The starting design was an 80-residue helical minibinder, modelled against a bacterial TY-Chap central domain-containing protein.

Target sequence: MDSKQQFYMDFLQEEGYRPSQDEDGDIVFKHEAVTYLLFVEEEDTNYFRLVYPAFWEISTPDEEEKAAGFIMDINAEMKVVKLYQLGDKIWAGVEMFCEPIDNCKSVFQRCLRVLQLSSNRFCEMMRDSQGIEARPTELGFNTPTDGASPDDETEDEK

Starting binder sequence: MNPEERLDPEVEEDIDLNFARNIYAEFARILESGDIEEHAEEFQRALARMTDDQRELFGELLDENPEYREAFDEMMAEVQ

Computed backbone of the complex, before any changes:
């Protein structure tokens, strides 16, 4: 095997994908019209990491708070997948050790499916939460005493 | 440093289109379930948040499936 990167490129081409490389050697490919990334991490020989990047965009602080809760729920409920926020985007990733790395071939399609299922679940939860009207008094009994003007800062200076 | 934070600009541009691809996939699933009317406002909000490039790709994806394009146009006419 020449390299982990070359192994991945050969595997994806054999499977019928049209992969390309970025300048750092990480791999970009499309599956069912969606762009995926395969992070090579050459020095970590048995580490397999496949991601579905930026499938959702956060636009408001309320949306961000809800998304954080749904991410926590999905990560607890689903096998092998981790959803995470990067900037205003939500990503889904699968990470595992494949020893040797060639063993990723046997799980690759299931990993793609888990990424799709987790993103679908996240979108369902976001969609359902937007249909629920805000409840004005749900947080009216906060335990911390927040009555003062605690978090206002003086104007920023340059 | 996370590899996600050092992607080529061309790759960053392409993965940002995934939002539009995901919304299209969501529409296709909802159309197959028959619940389109309940989601019209949700799709209107999603489209309003898209960049010009995202909106262009979403339209191109719809156009590849004329049946989906027609259903989407009908759904959006009901919100208007």
């Amino acid at each position: 095997m020449d390299s982990k990167q070359q192994f991945y490129m050969d595997f994806l081409q054999e499977e019928g994908y049209r992969p390309s490389q970025d300048e750092d050697g990480d791999i970009v490919f499309k599956h069912e019209a969606v762009t995926y990334l395969l992070f090579v991490e050459e020095e970590d020989t048995n580490y397999f990491r496949l991601v579905y990047p930026a499938f959702w965009e956060i636009s408001t602080p309320d949306e961000e708070e809800k998304a954080a809760g749904f991410i926590m729920d999905i990560n607890a409920e689903m096998k092998v997948v981790k959803l995470y926020q990067l900037g205003d985007k939500i990503w889904a990733g699968v990470e595992m050790f494949c020893e040797p790395i060639d063993n990723c071939k046997s799980v690759f399609q299931r990993c793609l499916r888990v990424l799709q299922l987790s993103s679908n679940r996240f979108c369902e939860m976001m969609r359902d939460s937007q249909g629920i009207e805000a409840r004005p008094t749900e947080l009216g009994f906060n335990t911390p005493t927040d009555g003062a003007s605690p978090d206002d800062e003086t104007e920023d200076e340059k | 440093m996370n590899p996600e934070e050092r992607l080529d600009p061309e790759v960053e541009e392409d993965i940002d289109l995934n939002f539009a691809r995901n919304i299209y996939a969501e529409f296709a699933r909802i159309l197959e379930s028959g619940d389109i009317e309940e989601h019209a406002e949700e799709f209107q909000r999603a489209l309003a948040r898209m960049t010009d490039d995202q909106r262009e790709l979403f339209g191109e994806l719809l156009d590849e499936n004329p049946e989906y394009r027609e259903a989407f146009d009908e759904m959006m006419a009901e919100v208007q």

The binder's N-terminal loop lay across the target's strands, near target F39, R49 and Y84. Its first helix ran past target T35 and the segment from Y52 to E57 to reach the helix bearing target R127, and its second and third helices added mostly polar contacts. All structures and binding outcomes described here were predicted from models of the complex, not measured. Each candidate was compared with the parent sequence, the best design up to that point.

N18->M yielded a predicted binder equivalent to the parent sequence. The asparagine had hydrogen-bonded to the backbone of target T35 and P53. Methionine gave up those bonds but lay against target T35, Y52, P53 and A54, so added nonpolar contact may have made up for them.

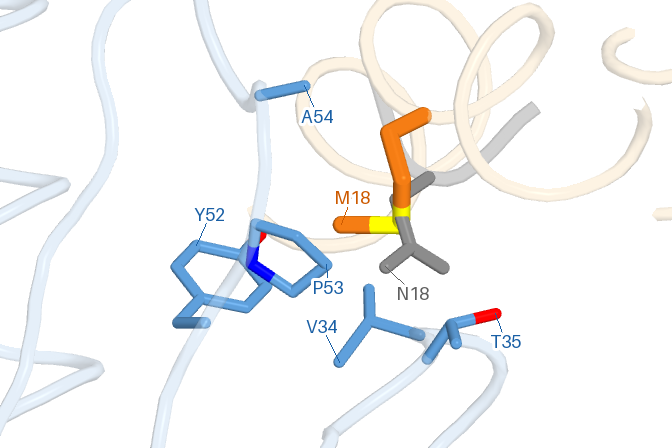
N18->M near target T35, Y52, P53 and A54, with the old side chain gray, the new one orange and target residues blue. These views use one predicted model apiece and draw its polar contacts as dashes; only those that persist from model to model count as bonds in the text.

Variant E42->V behaved in the model much like the parent sequence. Valine, in the second helix, still touched target R127 but could not keep the glutamate's salt bridge, which suggested that this charge pair contributed little.

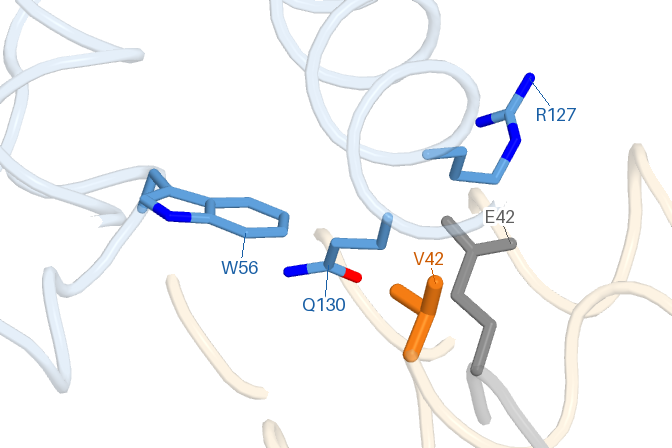
E42->V with target W56, R127 and Q130.

For I15->L with R21->E, the model expected binding to fall sharply. Leucine retained the isoleucine's contacts with target L37, P53 and W91 and added T35. Glutamate touched only target A33, losing the arginine's hydrogen bonds and its contact with target V34, while binder D14 lost its bonds to target K30 and T35. Neither substitution was tested alone, so the cause remained open.

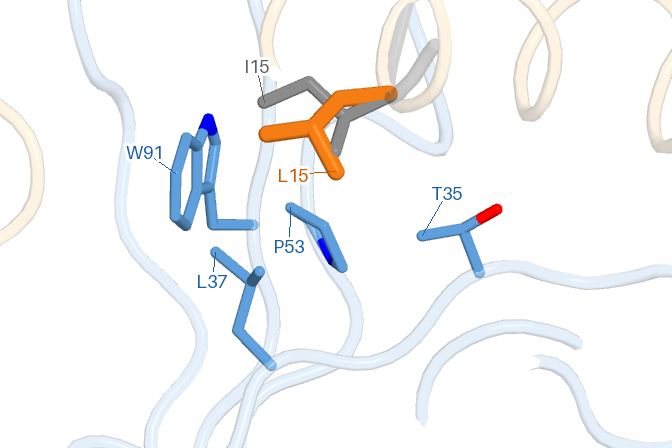
I15->L with target T35, L37, P53 and W91.

D8->Y and E26->L, placed together in the parent sequence, shifted predicted binding very unfavorably. The aspartate had sat beside target D22 and E23, and the glutamate had formed a salt bridge with target R127. The variant could not be placed reliably on the target, leaving no new contacts to interpret.

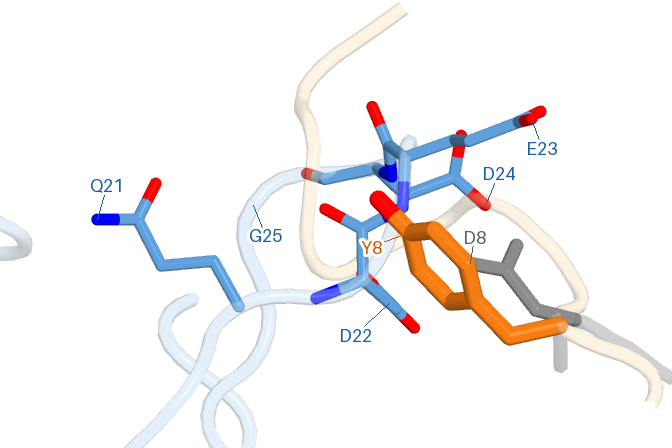
D8->Y, laid onto the earlier pose, near target D22, E23 and D24.

E4->F with D16->Y yielded a looser predicted binder. The glutamate, in the N-terminal loop, had lain against target F39, L86 and W91, paired with target R49 and hydrogen-bonded to target Y84. Phenylalanine found no stable contact. Tyrosine sat more fully against target A54 and K89 than the aspartate had, which made position 4 the likelier source of the loss.

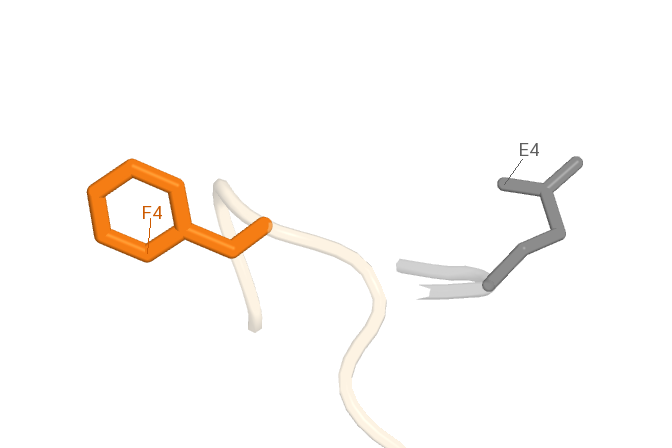
E4->F, with no target residue close enough to be drawn.

Variant D8->S was computed to bind about as well as the parent sequence. Serine removed a negative charge from beside the acidic target D22 and E23 and hydrogen-bonded to D22. It also gave up the aspartate's bond to the backbone of target E23, and these effects may have cancelled.

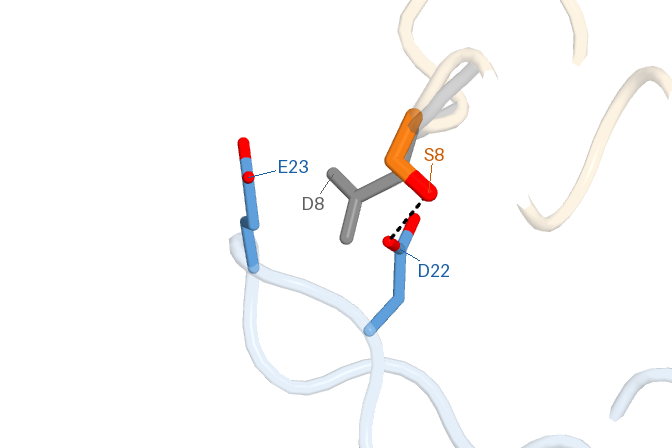
D8->S with target D22 and E23.

For E4->K with D16->K, binding was expected to drop steeply. K4 had no lasting hold on the target, and K16 only grazed target E57. Binder E5 took over the salt bridge to target R49, but binder P3 left target F39. A neighboring acid apparently could not make up for the lost fit of E4, although K16 may also have contributed.

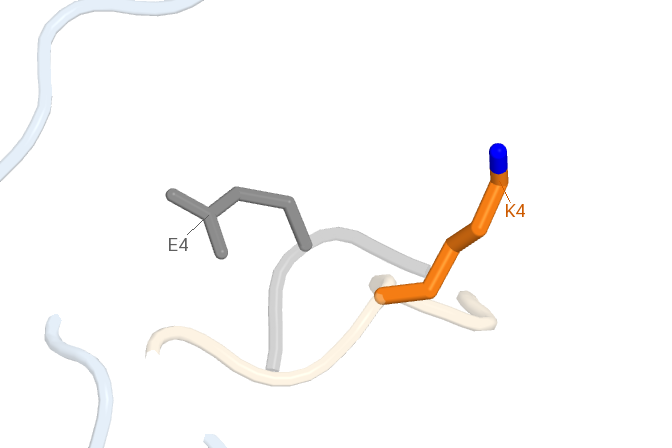
E4->K, with no target residue within drawing distance.

V11->P moved predicted binding strongly in the unfavorable direction. Proline kept the valine's contact with target V28 and added target D22, but binder P3 and E4 came away from target F39, and E4 lost its salt bridge. Proline restricts the backbone, and near the start of the first helix it probably redirected the preceding loop.

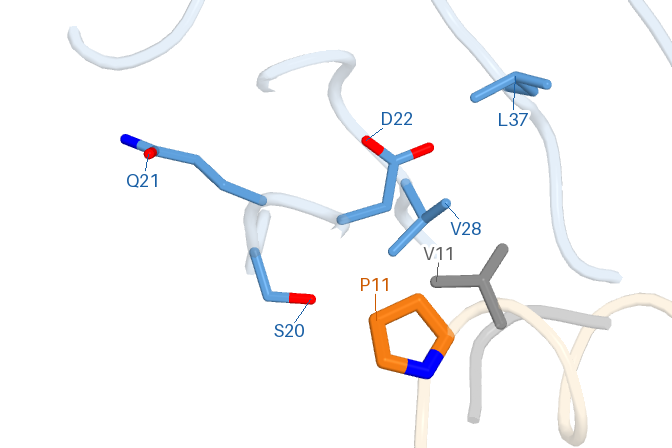
V11->P with target D22, V28 and L37.

E4->K with D8->E gave a much looser binder in the model. E8 reproduced the aspartate's contacts. Lysine this time formed salt bridges with target D22, D24 and D26, but no longer engaged target R49, Y84, L86 or W91. Exposed charge pairs seemed a poor exchange for that site, though the two substitutions were not separated here.

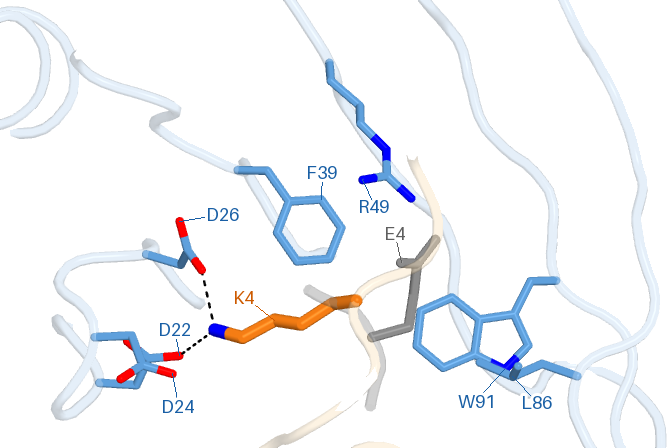
E4->K with target D22, D24, D26, F39 and R49.

Variant N18->D behaved as a severely compromised binder in the prediction, and no dependable pose emerged. Aspartate cannot donate the asparagine's hydrogen bonds to the backbone of target T35 and P53. Since methionine had been tolerated without them, the likelier problem was a negative charge pressed against backbone carbonyls.

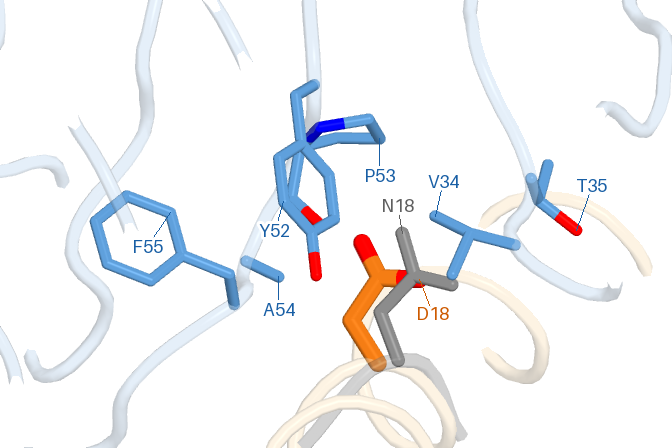
N18->D, laid onto the earlier pose, near target T35, Y52 and P53.

For A25->N with A46->L, the model expected binding to rise. Neither alanine had made steady contact. Asparagine merely brushed target E32 and V34, whereas leucine reached from the second helix onto target W56. Covering this aromatic side chain was a plausible source of the gain, although neither substitution was isolated. Both were carried forward in the new parent sequence.

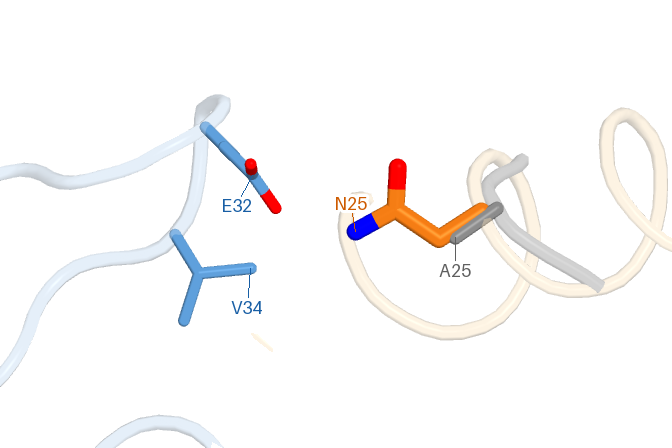
A25->N with target E32 and V34.

F19->H and L61->M, introduced into this parent sequence, shifted predicted binding unfavorably. Histidine stayed against target W56 and E57 and bonded to the backbone of E57, but the phenylalanine's backbone bond with target A54 was gone. Methionine, like the leucine, scarcely reached target A33. A more polar ring may have suited the tryptophan less well, though the substitutions were only tested together.

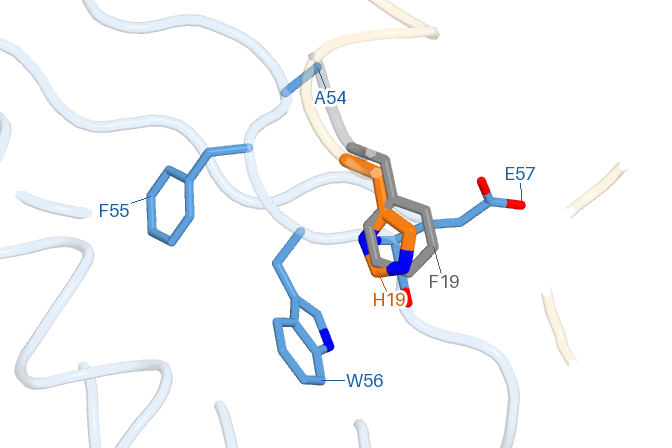
F19->H with target A54, F55, W56 and E57.

R21->P yielded a tighter predicted binder. The arginine had hydrogen-bonded to target A33 and T35 but placed a positive charge near target K30. Proline removed that charge while remaining against target A33 and V34, and binder I15 gained contact with target T35. Relief of repulsion and a compact fit may have outweighed the cost of proline in a helix. Binder D14 lost the same bonds as in the I15->L, R21->E candidate, so these were evidently dispensable. P21 joined the parent sequence.

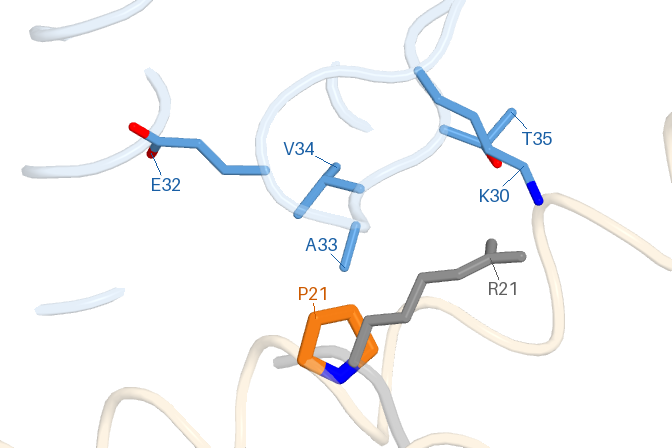
R21->P with target K30, A33, V34 and T35.

Variant E4->K, now on its own, was modelled as a compromised binder. Lysine kept none of the glutamate's contacts, and binder P3, R6 and I15 lost their respective contacts with target F39, D24 and L37. The substitution was thus unfavorable by itself, consistent with E4 holding the loop in place.

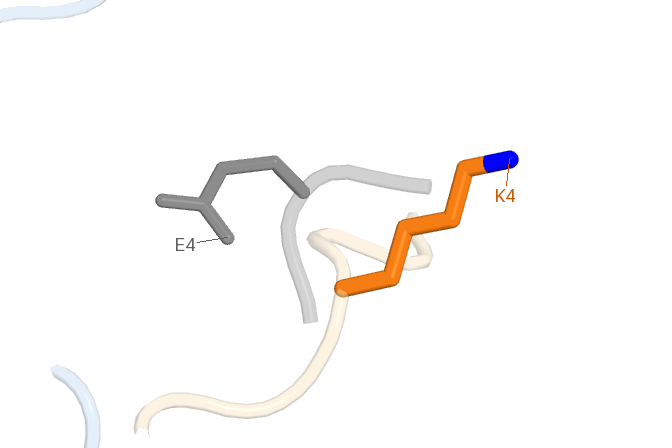
E4->K as a single substitution, with no target residue near enough to be drawn.

For E26->M, the model expected binding to hold. Methionine lay against target C123 and R127 without the glutamate's salt bridge, while binder E42 formed one with R127 and binder H39 hydrogen-bonded to it. These neighbors may have compensated.

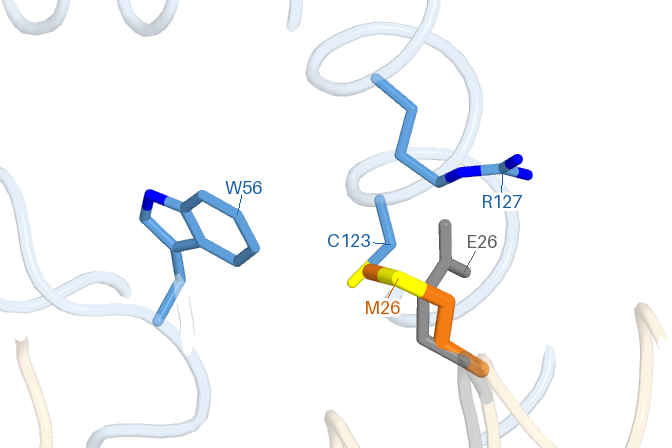
E26->M with target W56, C123 and R127.

R49->Q, in the binder's second helix, left predicted binding about where it was. Glutamine preserved the hydrogen bond to the backbone of target E57 and touched target S59. The lost salt bridge to target E63 therefore appeared to matter little.

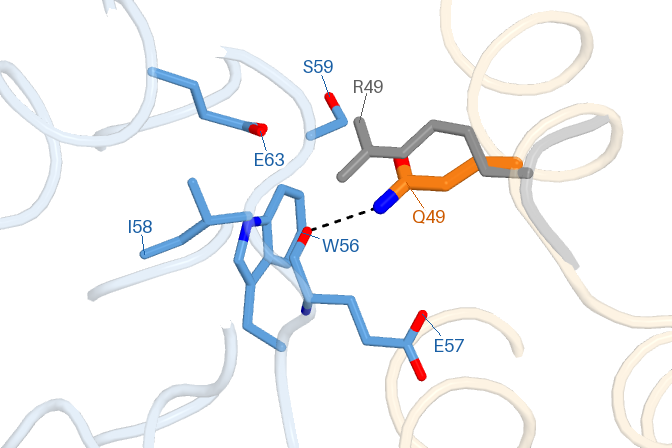
Binder R49->Q with target E57, S59 and E63.

P21->F with H39->E yielded a far looser predicted binder. Phenylalanine met target A33 and V34 as the proline had, and glutamate replaced the histidine's contact with target R127 by a salt bridge. However, binder N22, I23 and L61 drew away from target F55, W56 and A33, respectively. The bulky ring may have displaced the first helix, but a role for E39 could not be excluded.

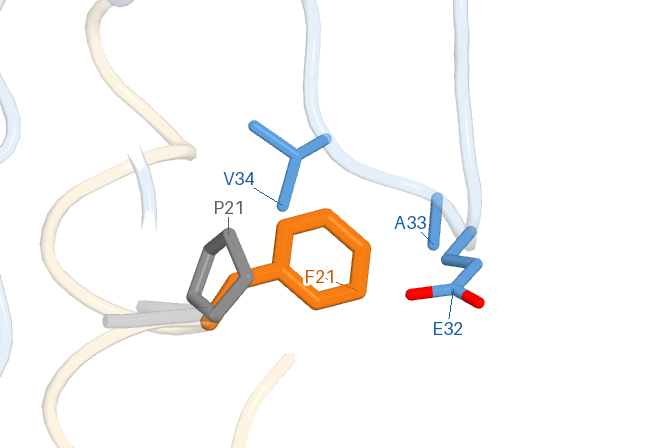
P21->F with target E32, A33 and V34.

Variant E26->D behaved in the model as a binder equivalent to the parent sequence. The shorter acid kept both the contact with target C123 and the salt bridge to target R127, suggesting some tolerance of side-chain length.

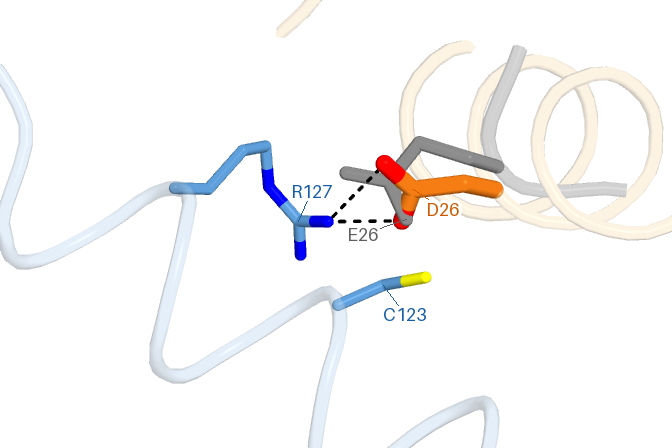
Binder E26->D with target C123 and R127.

For A28->V with E42->V, binding was expected to stay about level. Position 28 made no steady contact with either side chain. V42 touched target R127 where the glutamate had touched Q130, and nearby polar contacts rearranged with no clear net effect.

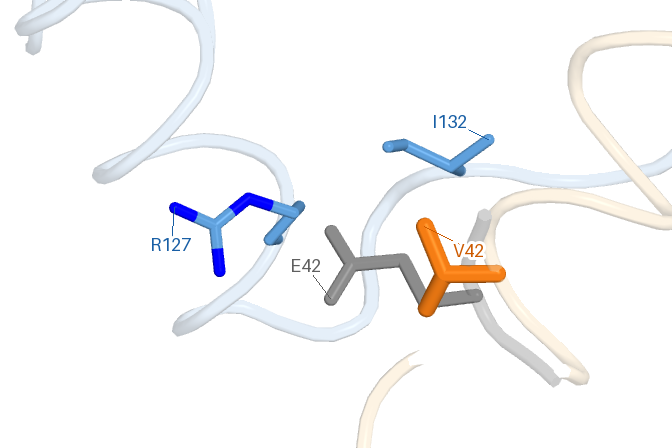
E42->V with target R127 and I132.

The best design overall carried A25->N, A46->L and R21->P. It was predicted to bind better than the starting design, and its interface was modelled with confidence.

Final binder sequence: MNPEERLDPEVEEDIDLNFAPNIYNEFARILESGDIEEHAEEFQRLLARMTDDQRELFGELLDENPEYREAFDEMMAEVQ

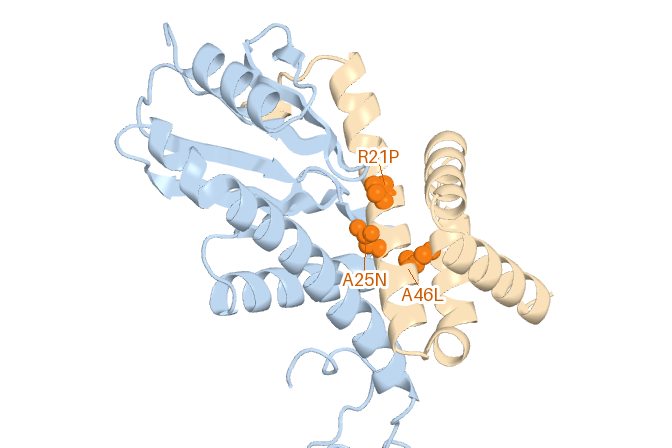
The final complex, with the target pale blue, the binder pale orange and the side chains that differ from the start as orange spheres.

Taken together, the predictions favored glutamate at binder position 4, lying against target F39, L86 and W91 and bonding to target R49 and Y84. Every candidate with lysine or phenylalanine there fared worse, as did the one with proline in place of binder V11. Along the first helix, the best design set nonpolar V11 and I15 against the target's strands. Position 18 accepted a neutral side chain, asparagine or methionine, but not aspartate. At position 21, compact proline was preferred to arginine beside target A33 and V34, while glutamate and phenylalanine appeared only in much poorer double variants.

The predictions also favored hydrophobic cover of target W56, supplied by binder F19, I23 and L46, although this evidence came from paired substitutions. Binder positions 8, 26, 42 and 49 each tolerated loss of their charge, and new salt bridges did not rescue candidates that had lost close contact elsewhere. In these models, the target was best served by an anchored N-terminal loop, no acid at position 18 and a close nonpolar fit around its A33, V34 and W56.